Side-chain preferences of a minibinder against a bacterial XRE family transcriptional regulator

The target, an XRE family transcriptional regulator: MNSLDIETIRNQVRTLDYVRGTPAEVAMWREADAEARANLTIEGMDLTIGEQALFEMLRAEAVPPPLATAIVLKLLDHPDADPALPITPLARLKNLERGREEQ

The starting binder, 73 residues long: SLKDETVEFLSEVLRKESSPESARIIRRALERYASEGPLTKQEIIDILVKLIDRISSLVQGQMFLEMILIFAN

This is the structural model for those sequences.
Amino acid sequence: MNSLDIETIRNQVRTLDYVRGTPAEVAMWREADAEARANLTIEGMDLTIGEQALFEMLRAEAVPPPLATAIVLKLLDHPDADPALPITPLARLKNLERGREEQ
Amino acid sequence: SLKDETVEFLSEVLRKESSPESARIIRRALERYASEGPLTKQEIIDILVKLIDRISSLVQGQMFLEMILIFAN
């Protein structure tokens, strides 16, 4: 997941009709993110730099945790993902990226 | 191993979980592991997706979501 993918996802998130978290809620969610990351690091499970950037972008856009989950499932094209959510799966983003480079 | 650590984490969640549905999901996964060996990446992802809607803890929910991405990578 590269910086071009993150900006594309950010633009799609900005088209969604959702209630942004308040600054206090976002701060609380970022604290939970940091604690979750630390717990997984202890277990030897680490996010890539791109995955870290994805979650930082979602918090910068004040995306609540339930919507962040829905976005991630859509990015992974998981069968349980919400079909109405207008988020392009990562595999399709990479195909579009390759097509642009070939042109 | 990463898969073994995931199973140990799920066992801890099971001990604390009060939801009958979540407990059933975790118990089935642990039984599958005990009888047939390590879970595949896709099996782990599918289990985590089933659990994430039932977890009220912000920290646990984020841990599950990050694990989904880690195993999908």

The site was largely helical, with hydrophobic target residues such as Leu40, Met45, Phe55 and Val72 alongside polar ones such as Asn39, Glu43 and His78. The starting binder met it mainly through helix 4, with help from helix 3. All structures and outcomes here were computed, and none was checked by experiment.

The first mutant had leucine in place of Glu66, a helix 4 residue that lay against the target's Leu40, Leu47 and Phe55. Predicted binding was far worse than that of the starting design. No reliable bound arrangement emerged, so the cause was unclear, but hydrophobic neighbors evidently did not make this a place for leucine.

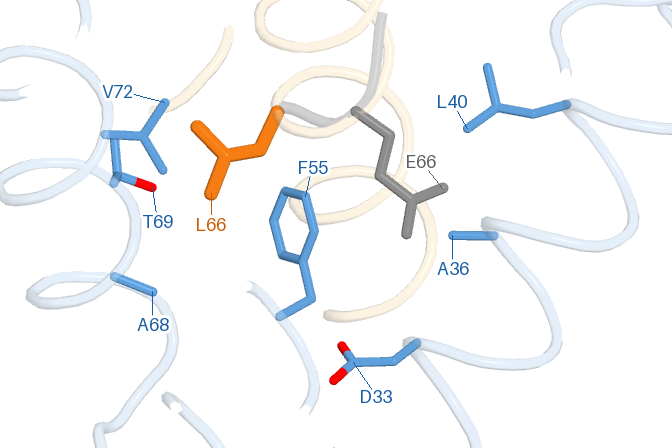
Leucine in place of Glu66, with the old side chain gray, the new one orange, and target residues including Leu40, Phe55 and Val72 blue. These views use one predicted model apiece and draw its polar contacts as dashes; the description keeps to bonds found in a majority of the models.

Next came glutamine in place of Ser19, in a loop, and lysine in place of Arg27, in helix 2. Neither original residue touched the target consistently. In the model, the pair appeared to leave binding unaffected. Both new side chains also stayed free, and a hydrogen bond from binder Asn73 to target Glu51 brought no evident benefit.

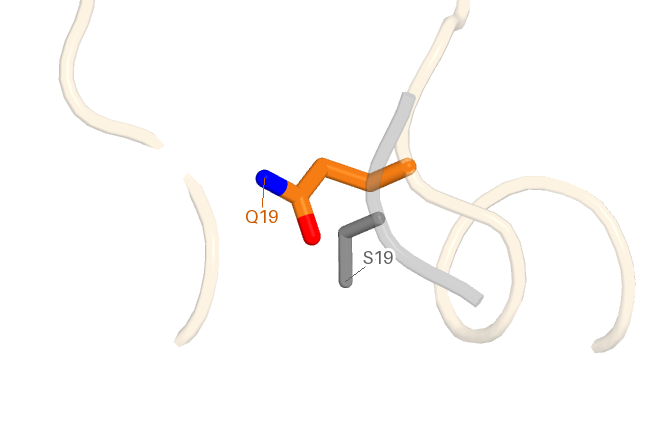
Glutamine in place of Ser19, with no target residue near enough to draw.

Isoleucine in place of Gln60 changed a helix 4 position with no lasting target contact. Owing to this mutation, the predicted complex strengthened, and it became the best design so far. Ile60 made no lasting contact either, but binder Arg24 now engaged target Asn39 and Glu43, while some packing elsewhere was lost. The benefit was probably indirect, perhaps through how the binder's helices settled together.

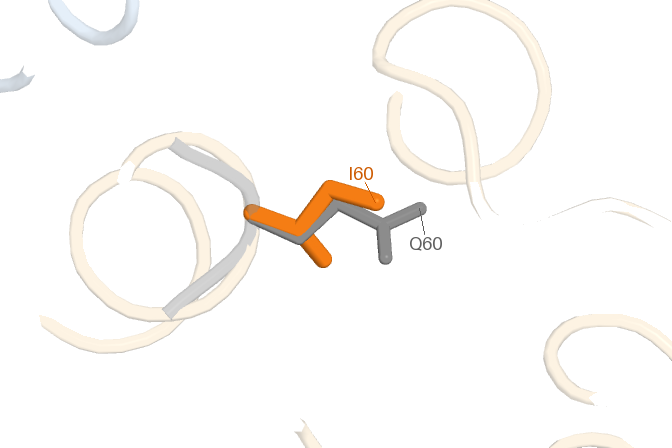
Isoleucine in place of Gln60, with no target residue within drawing range.

On that background came tryptophan in place of Val49, which touched target Leu73 and His78, and asparagine in place of Gln62, which touched target Asp33, Ala36 and Phe55. This mutant was predicted to bind far less tightly than the best design so far. Trp49 added target Thr69 to its contacts, whereas Asn62 made only a hydrogen bond to Asp33. The shorter amide may have lacked reach, though the bulky tryptophan could also have been responsible.

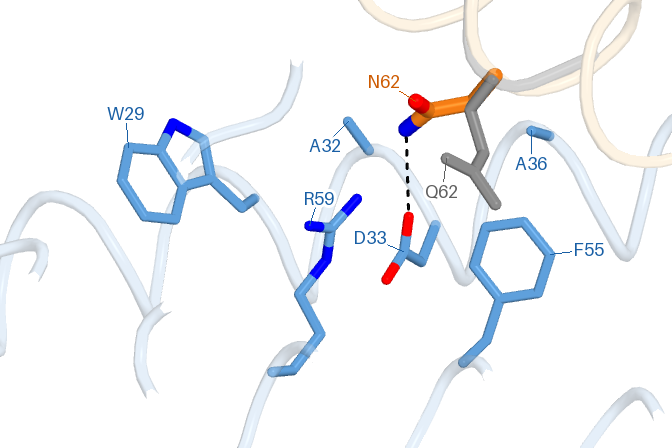
Asparagine in place of Gln62, near target Asp33, Ala36, Phe55 and Arg59.

Lysine in place of Arg27 returned, paired with isoleucine in place of Ala29. By now Arg27 rested on target Glu43 and Met45, forming a salt bridge with the former, while Ala29 had no regular partner. The prediction was tighter binding, and both mutations were carried forward. Lys27 kept those contacts and hydrogen-bonded to the Glu43 backbone, while binder Met63 and Phe71 reached target Leu40 and Met45, respectively. Ile29 stayed off the target but may have helped within the fold; the two effects were not separated.

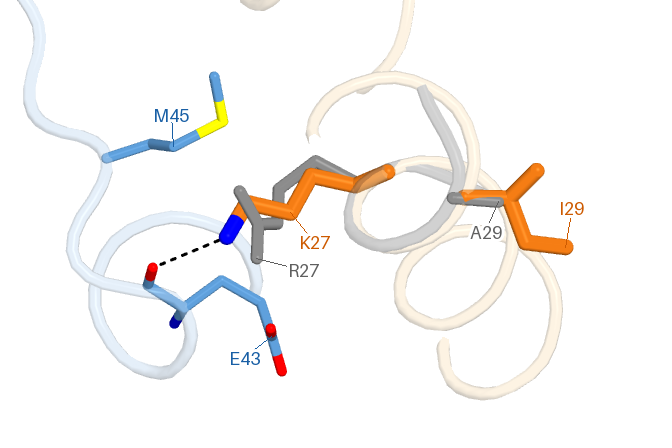
Lysine in place of Arg27 and isoleucine in place of Ala29, with target Glu43 and Met45.

Another mutant had lysine in place of Arg15, outside the interface, and isoleucine in place of Leu58, which sat against target Met28, Trp29 and Pro65. Together they had a neutral influence on computed binding. Ile58 kept Trp29 and traded the others for target Ala32, suggesting that a similarly sized hydrophobic residue could serve here.

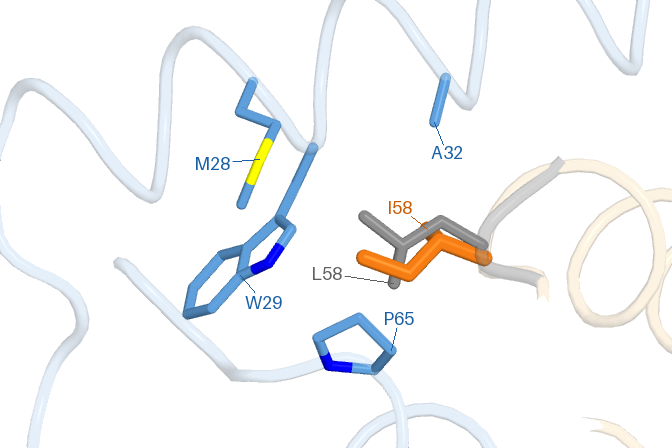
Isoleucine in place of Leu58, beside target Met28, Trp29, Ala32 and Pro65.

Tyrosine in place of Ile45, which grazed target His78, came with phenylalanine in place of Ala72, which met target Leu76. Predicted binding was far worse than that of the best design so far. The binder could not be placed with confidence. Either aromatic ring may have needed more room than was available.

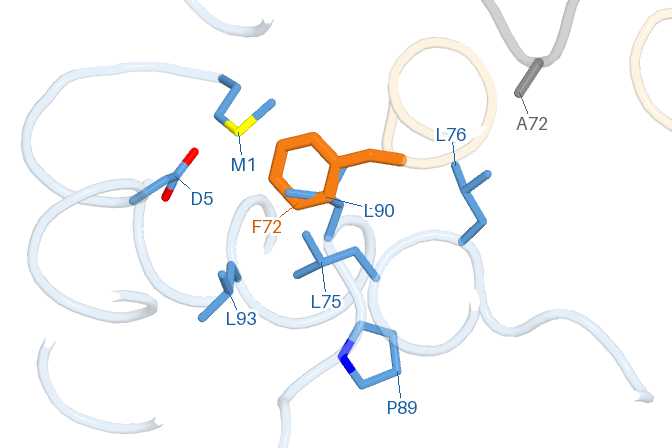
Phenylalanine in place of Ala72, overlaid on the earlier design's pose near target residues including Leu75 and Leu76.

Then came lysine in place of Pro20, which only brushed target Glu35 and Asn39, and tyrosine in place of Phe71, which leaned on target Met45. As modeled, the pair appeared to impair binding. Lys20 formed a salt bridge with Glu35 and Tyr71 retained Met45, but binder Arg24 and Met63 lost packing against target Asn39 and Leu40, respectively. Those losses may have outweighed the new charge pair.

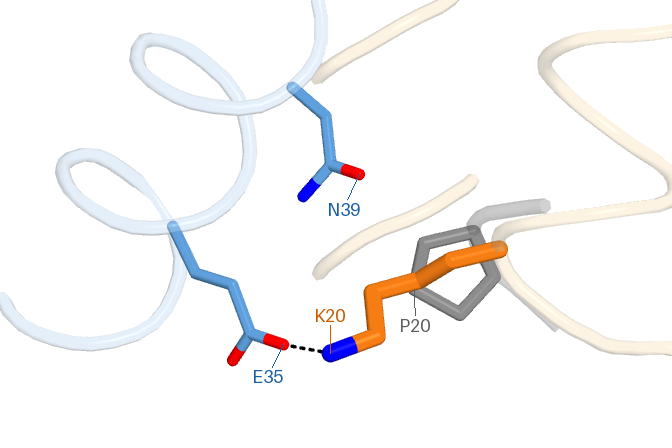
Lysine in place of Pro20, beside target Glu35 and Asn39.

Phenylalanine in place of Leu58 was combined with glutamine in place of Met63. The leucine occupied the target's Trp29 patch, and the methionine covered its Ala36, Asn39 and Leu40. With these mutations, the predicted complex weakened. Phe58 kept the same partners, and Gln63 hydrogen-bonded to Asn39 while binder Arg24 lost its hold there. Glutamine may have competed with the arginine, although it was not tested alone.

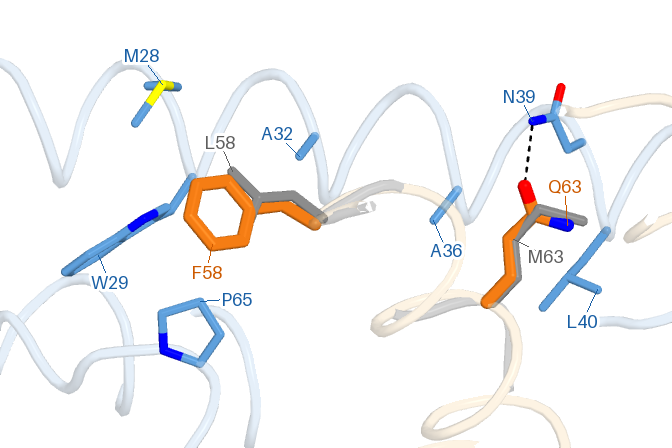
Phenylalanine in place of Leu58 and glutamine in place of Met63, with target residues including Trp29, Asn39 and Leu40.

Histidine in place of the binder's Asp46 altered a helix 3 residue that hydrogen-bonded to target His78. The mutant was predicted to bind about as tightly as the best design so far. His46 bonded to target Asp80 instead, so this target loop seemed able to exchange one polar interaction for another.

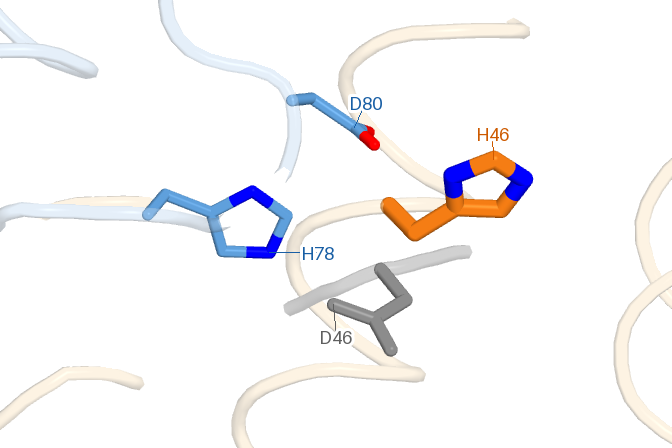
Histidine in place of binder Asp46, beside target His78 and Asp80.

The next mutant had lysine in place of Arg28, a salt-bridge partner of target Glu43, and tyrosine in place of Val59, which nestled against target Ala32, Glu35 and Ala36. Much looser binding was predicted. Lys28 scarcely reached Glu43, and Tyr59 left Ala32 and hydrogen-bonded to target Asn39. Either the lost salt bridge or a large ring against a close-fitting alanine surface could explain the drop.

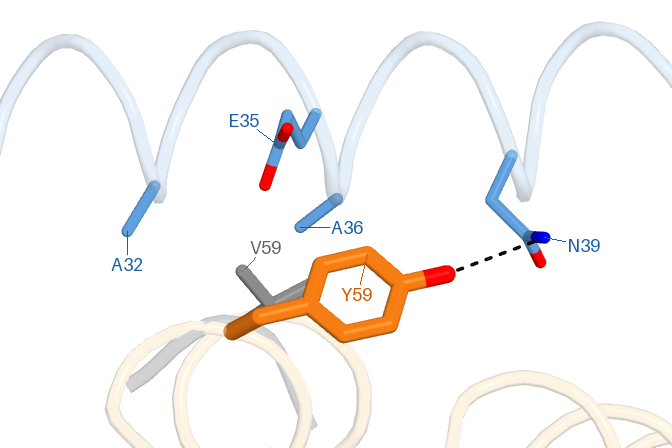
Tyrosine in place of Val59, with target Ala32, Glu35, Ala36 and Asn39.

Isoleucine in place of Leu58, on the target's Trp29 patch, was tried again with isoleucine in place of Phe71, on target Met45. The influence on predicted binding was neutral. Ile58 again touched target Trp29 and Ala32, while Ile71 only skimmed Met45, suggesting that the aromatic contact was dispensable.

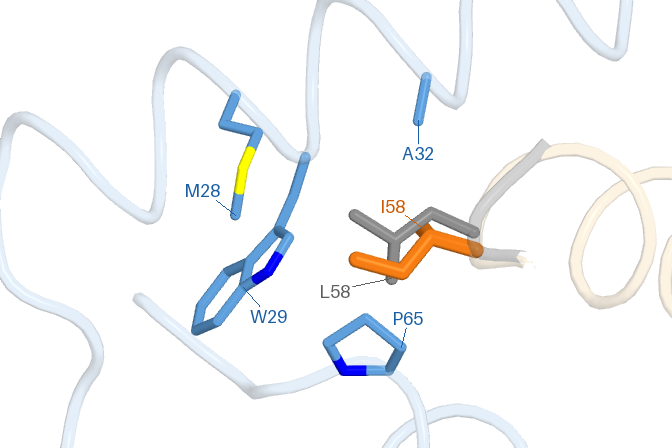
Isoleucine in place of Leu58, among target Met28, Trp29, Ala32 and Pro65.

Valine in place of Leu58, at the same patch, came with alanine in place of Glu66, which contacted target Leu40, Leu47 and Phe55. Computed binding was far worse than that of the best design so far. The binder shifted: Val58 had no stable contact, Ala66 kept only Phe55, and Arg24 let go of target Asn39 and Glu43. Shortening both side chains probably removed support, and the result fit the earlier sensitivity at position 66.

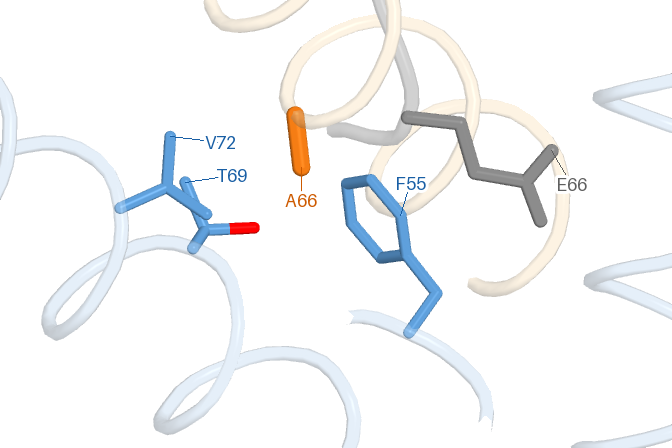
Alanine in place of Glu66, with the old binder overlaid on the new pose near target Phe55, Thr69 and Val72.

Alanine in place of Arg24 changed a helix 2 residue that hydrogen-bonded to target Asn39 and formed a salt bridge with target Glu43. In the model, this single mutation appeared to impair binding severely. Ala24 held no target contact, and binder Lys27 also lost Glu43. The long, charged arginine thus seemed to anchor this part of helix 2.

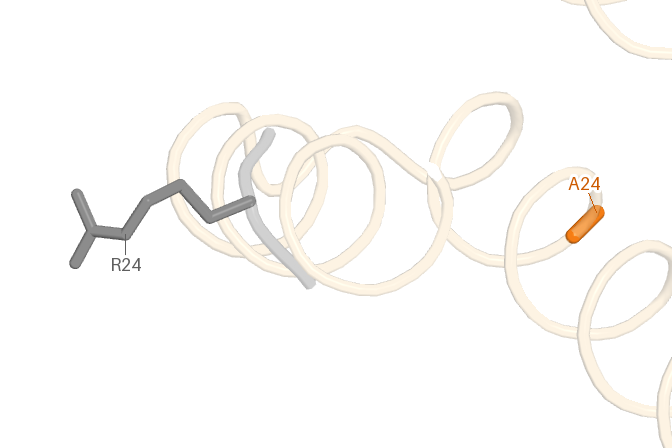
Alanine in place of Arg24, with the old binder overlaid on the new pose and no target residue close enough to show.

Aspartate in place of Glu31, which lightly touched target Met45, was paired with methionine in place of Ile52, which rested on target Thr69. The predicted complex stayed about as strong as before. Both replacements kept those contacts, probably because each preserved its position's acidic or hydrophobic character.

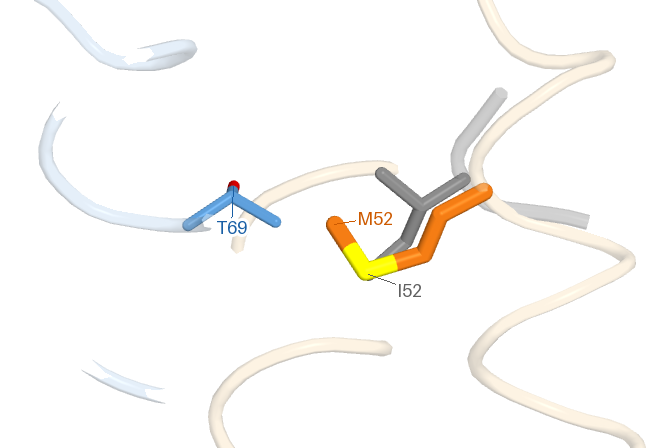
Methionine in place of Ile52, beside target Thr69.

Phenylalanine in place of Met63 revisited the position over target Ala36, Asn39 and Leu40. This mutant was expected to bind about as tightly as the best design so far. Phe63 retained Asn39 and Leu40, suggesting that another nonpolar side chain could do much the same job.

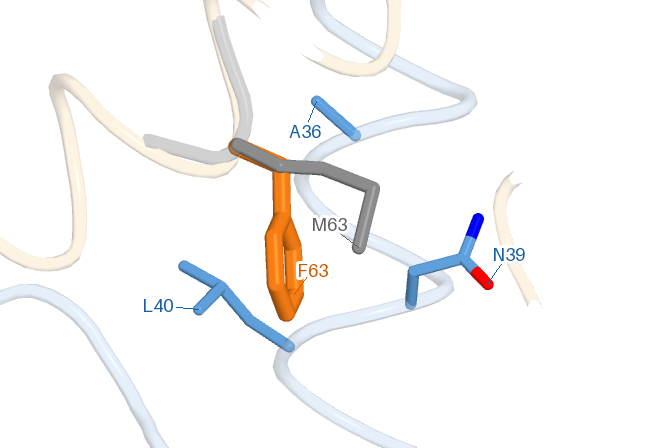
Phenylalanine in place of Met63, with target Ala36, Asn39 and Leu40.

Arginine in place of Pro20, at the fringe of target Glu35 and Asn39, came with proline in place of Leu58, on target Met28, Trp29 and Pro65. The model showed looser binding. Arg20 formed a salt bridge with Glu35, but Pro58 merely grazed target Ala32, and binder Arg24 lost its salt bridge. Proline may have cost packing or disturbed helix 4, though a basic residue at position 20 again coincided with a poorer Arg24 grip.

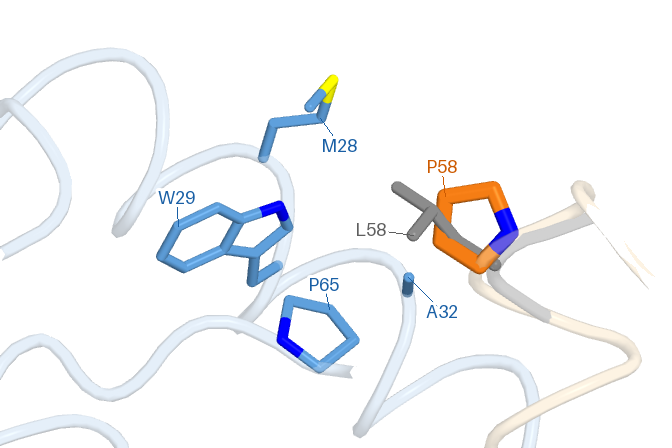
Proline in place of Leu58, near target Met28, Trp29, Ala32 and Pro65.

Serine in place of Lys27, which engaged target Glu43 and Met45, was combined with lysine in place of Pro38, a loop residue off the interface. The pair favored predicted binding, and both were kept. Ser27 hardly touched the target and Lys38 had no persistent contact, but binder Arg28, Glu31 and Ile70 gained packing on target Glu43, Met45 and Asp46, respectively. The smaller serine may have let its neighbors approach, or the loop change may have helped.

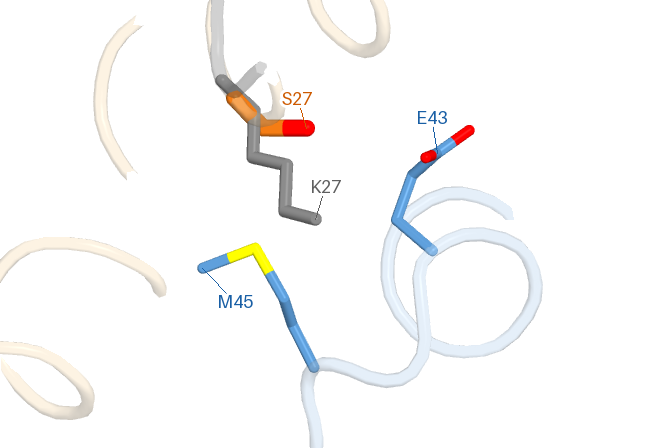
Serine in place of Lys27, near target Glu43 and Met45.

That mutant was the best overall, with far better predicted binding than the start. It carried Ser27, Ile29, Lys38 and Ile60: SLKDETVEFLSEVLRKESSPESARIISRILERYASEGKLTKQEIIDILVKLIDRISSLVIGQMFLEMILIFAN

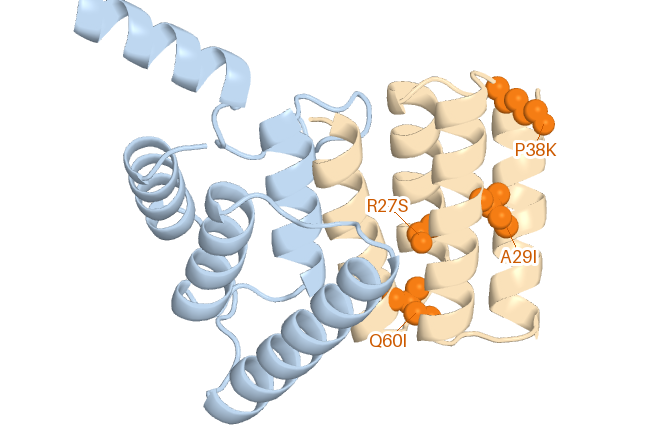
The whole final complex, with the target pale blue, the binder pale orange and side chains that differ from the start as orange spheres.

The predictions favored a binder whose helix 4 covered the target with hydrophobic side chains at Leu58, Val59, Met63, Leu65, Met67, Leu69 and Ile70, accompanied by the polar Gln62 and Glu66. Position 58 accepted leucine or isoleucine, and position 63 methionine or phenylalanine. On helix 2, they favored arginine at 24 to hold target Asn39 and Glu43, probably supported by Arg28. Isoleucine at 60 helped without steady target contact.

They most clearly disfavored alanine at 24 and leucine at 66. On the less certain evidence of paired mutations, they also argued against aromatic residues at 45, 49, 59 and 72, shorter side chains at 28, 62 and 66, valine or proline at 58, glutamine at 63, and basic residues at 20, even when these added a salt bridge.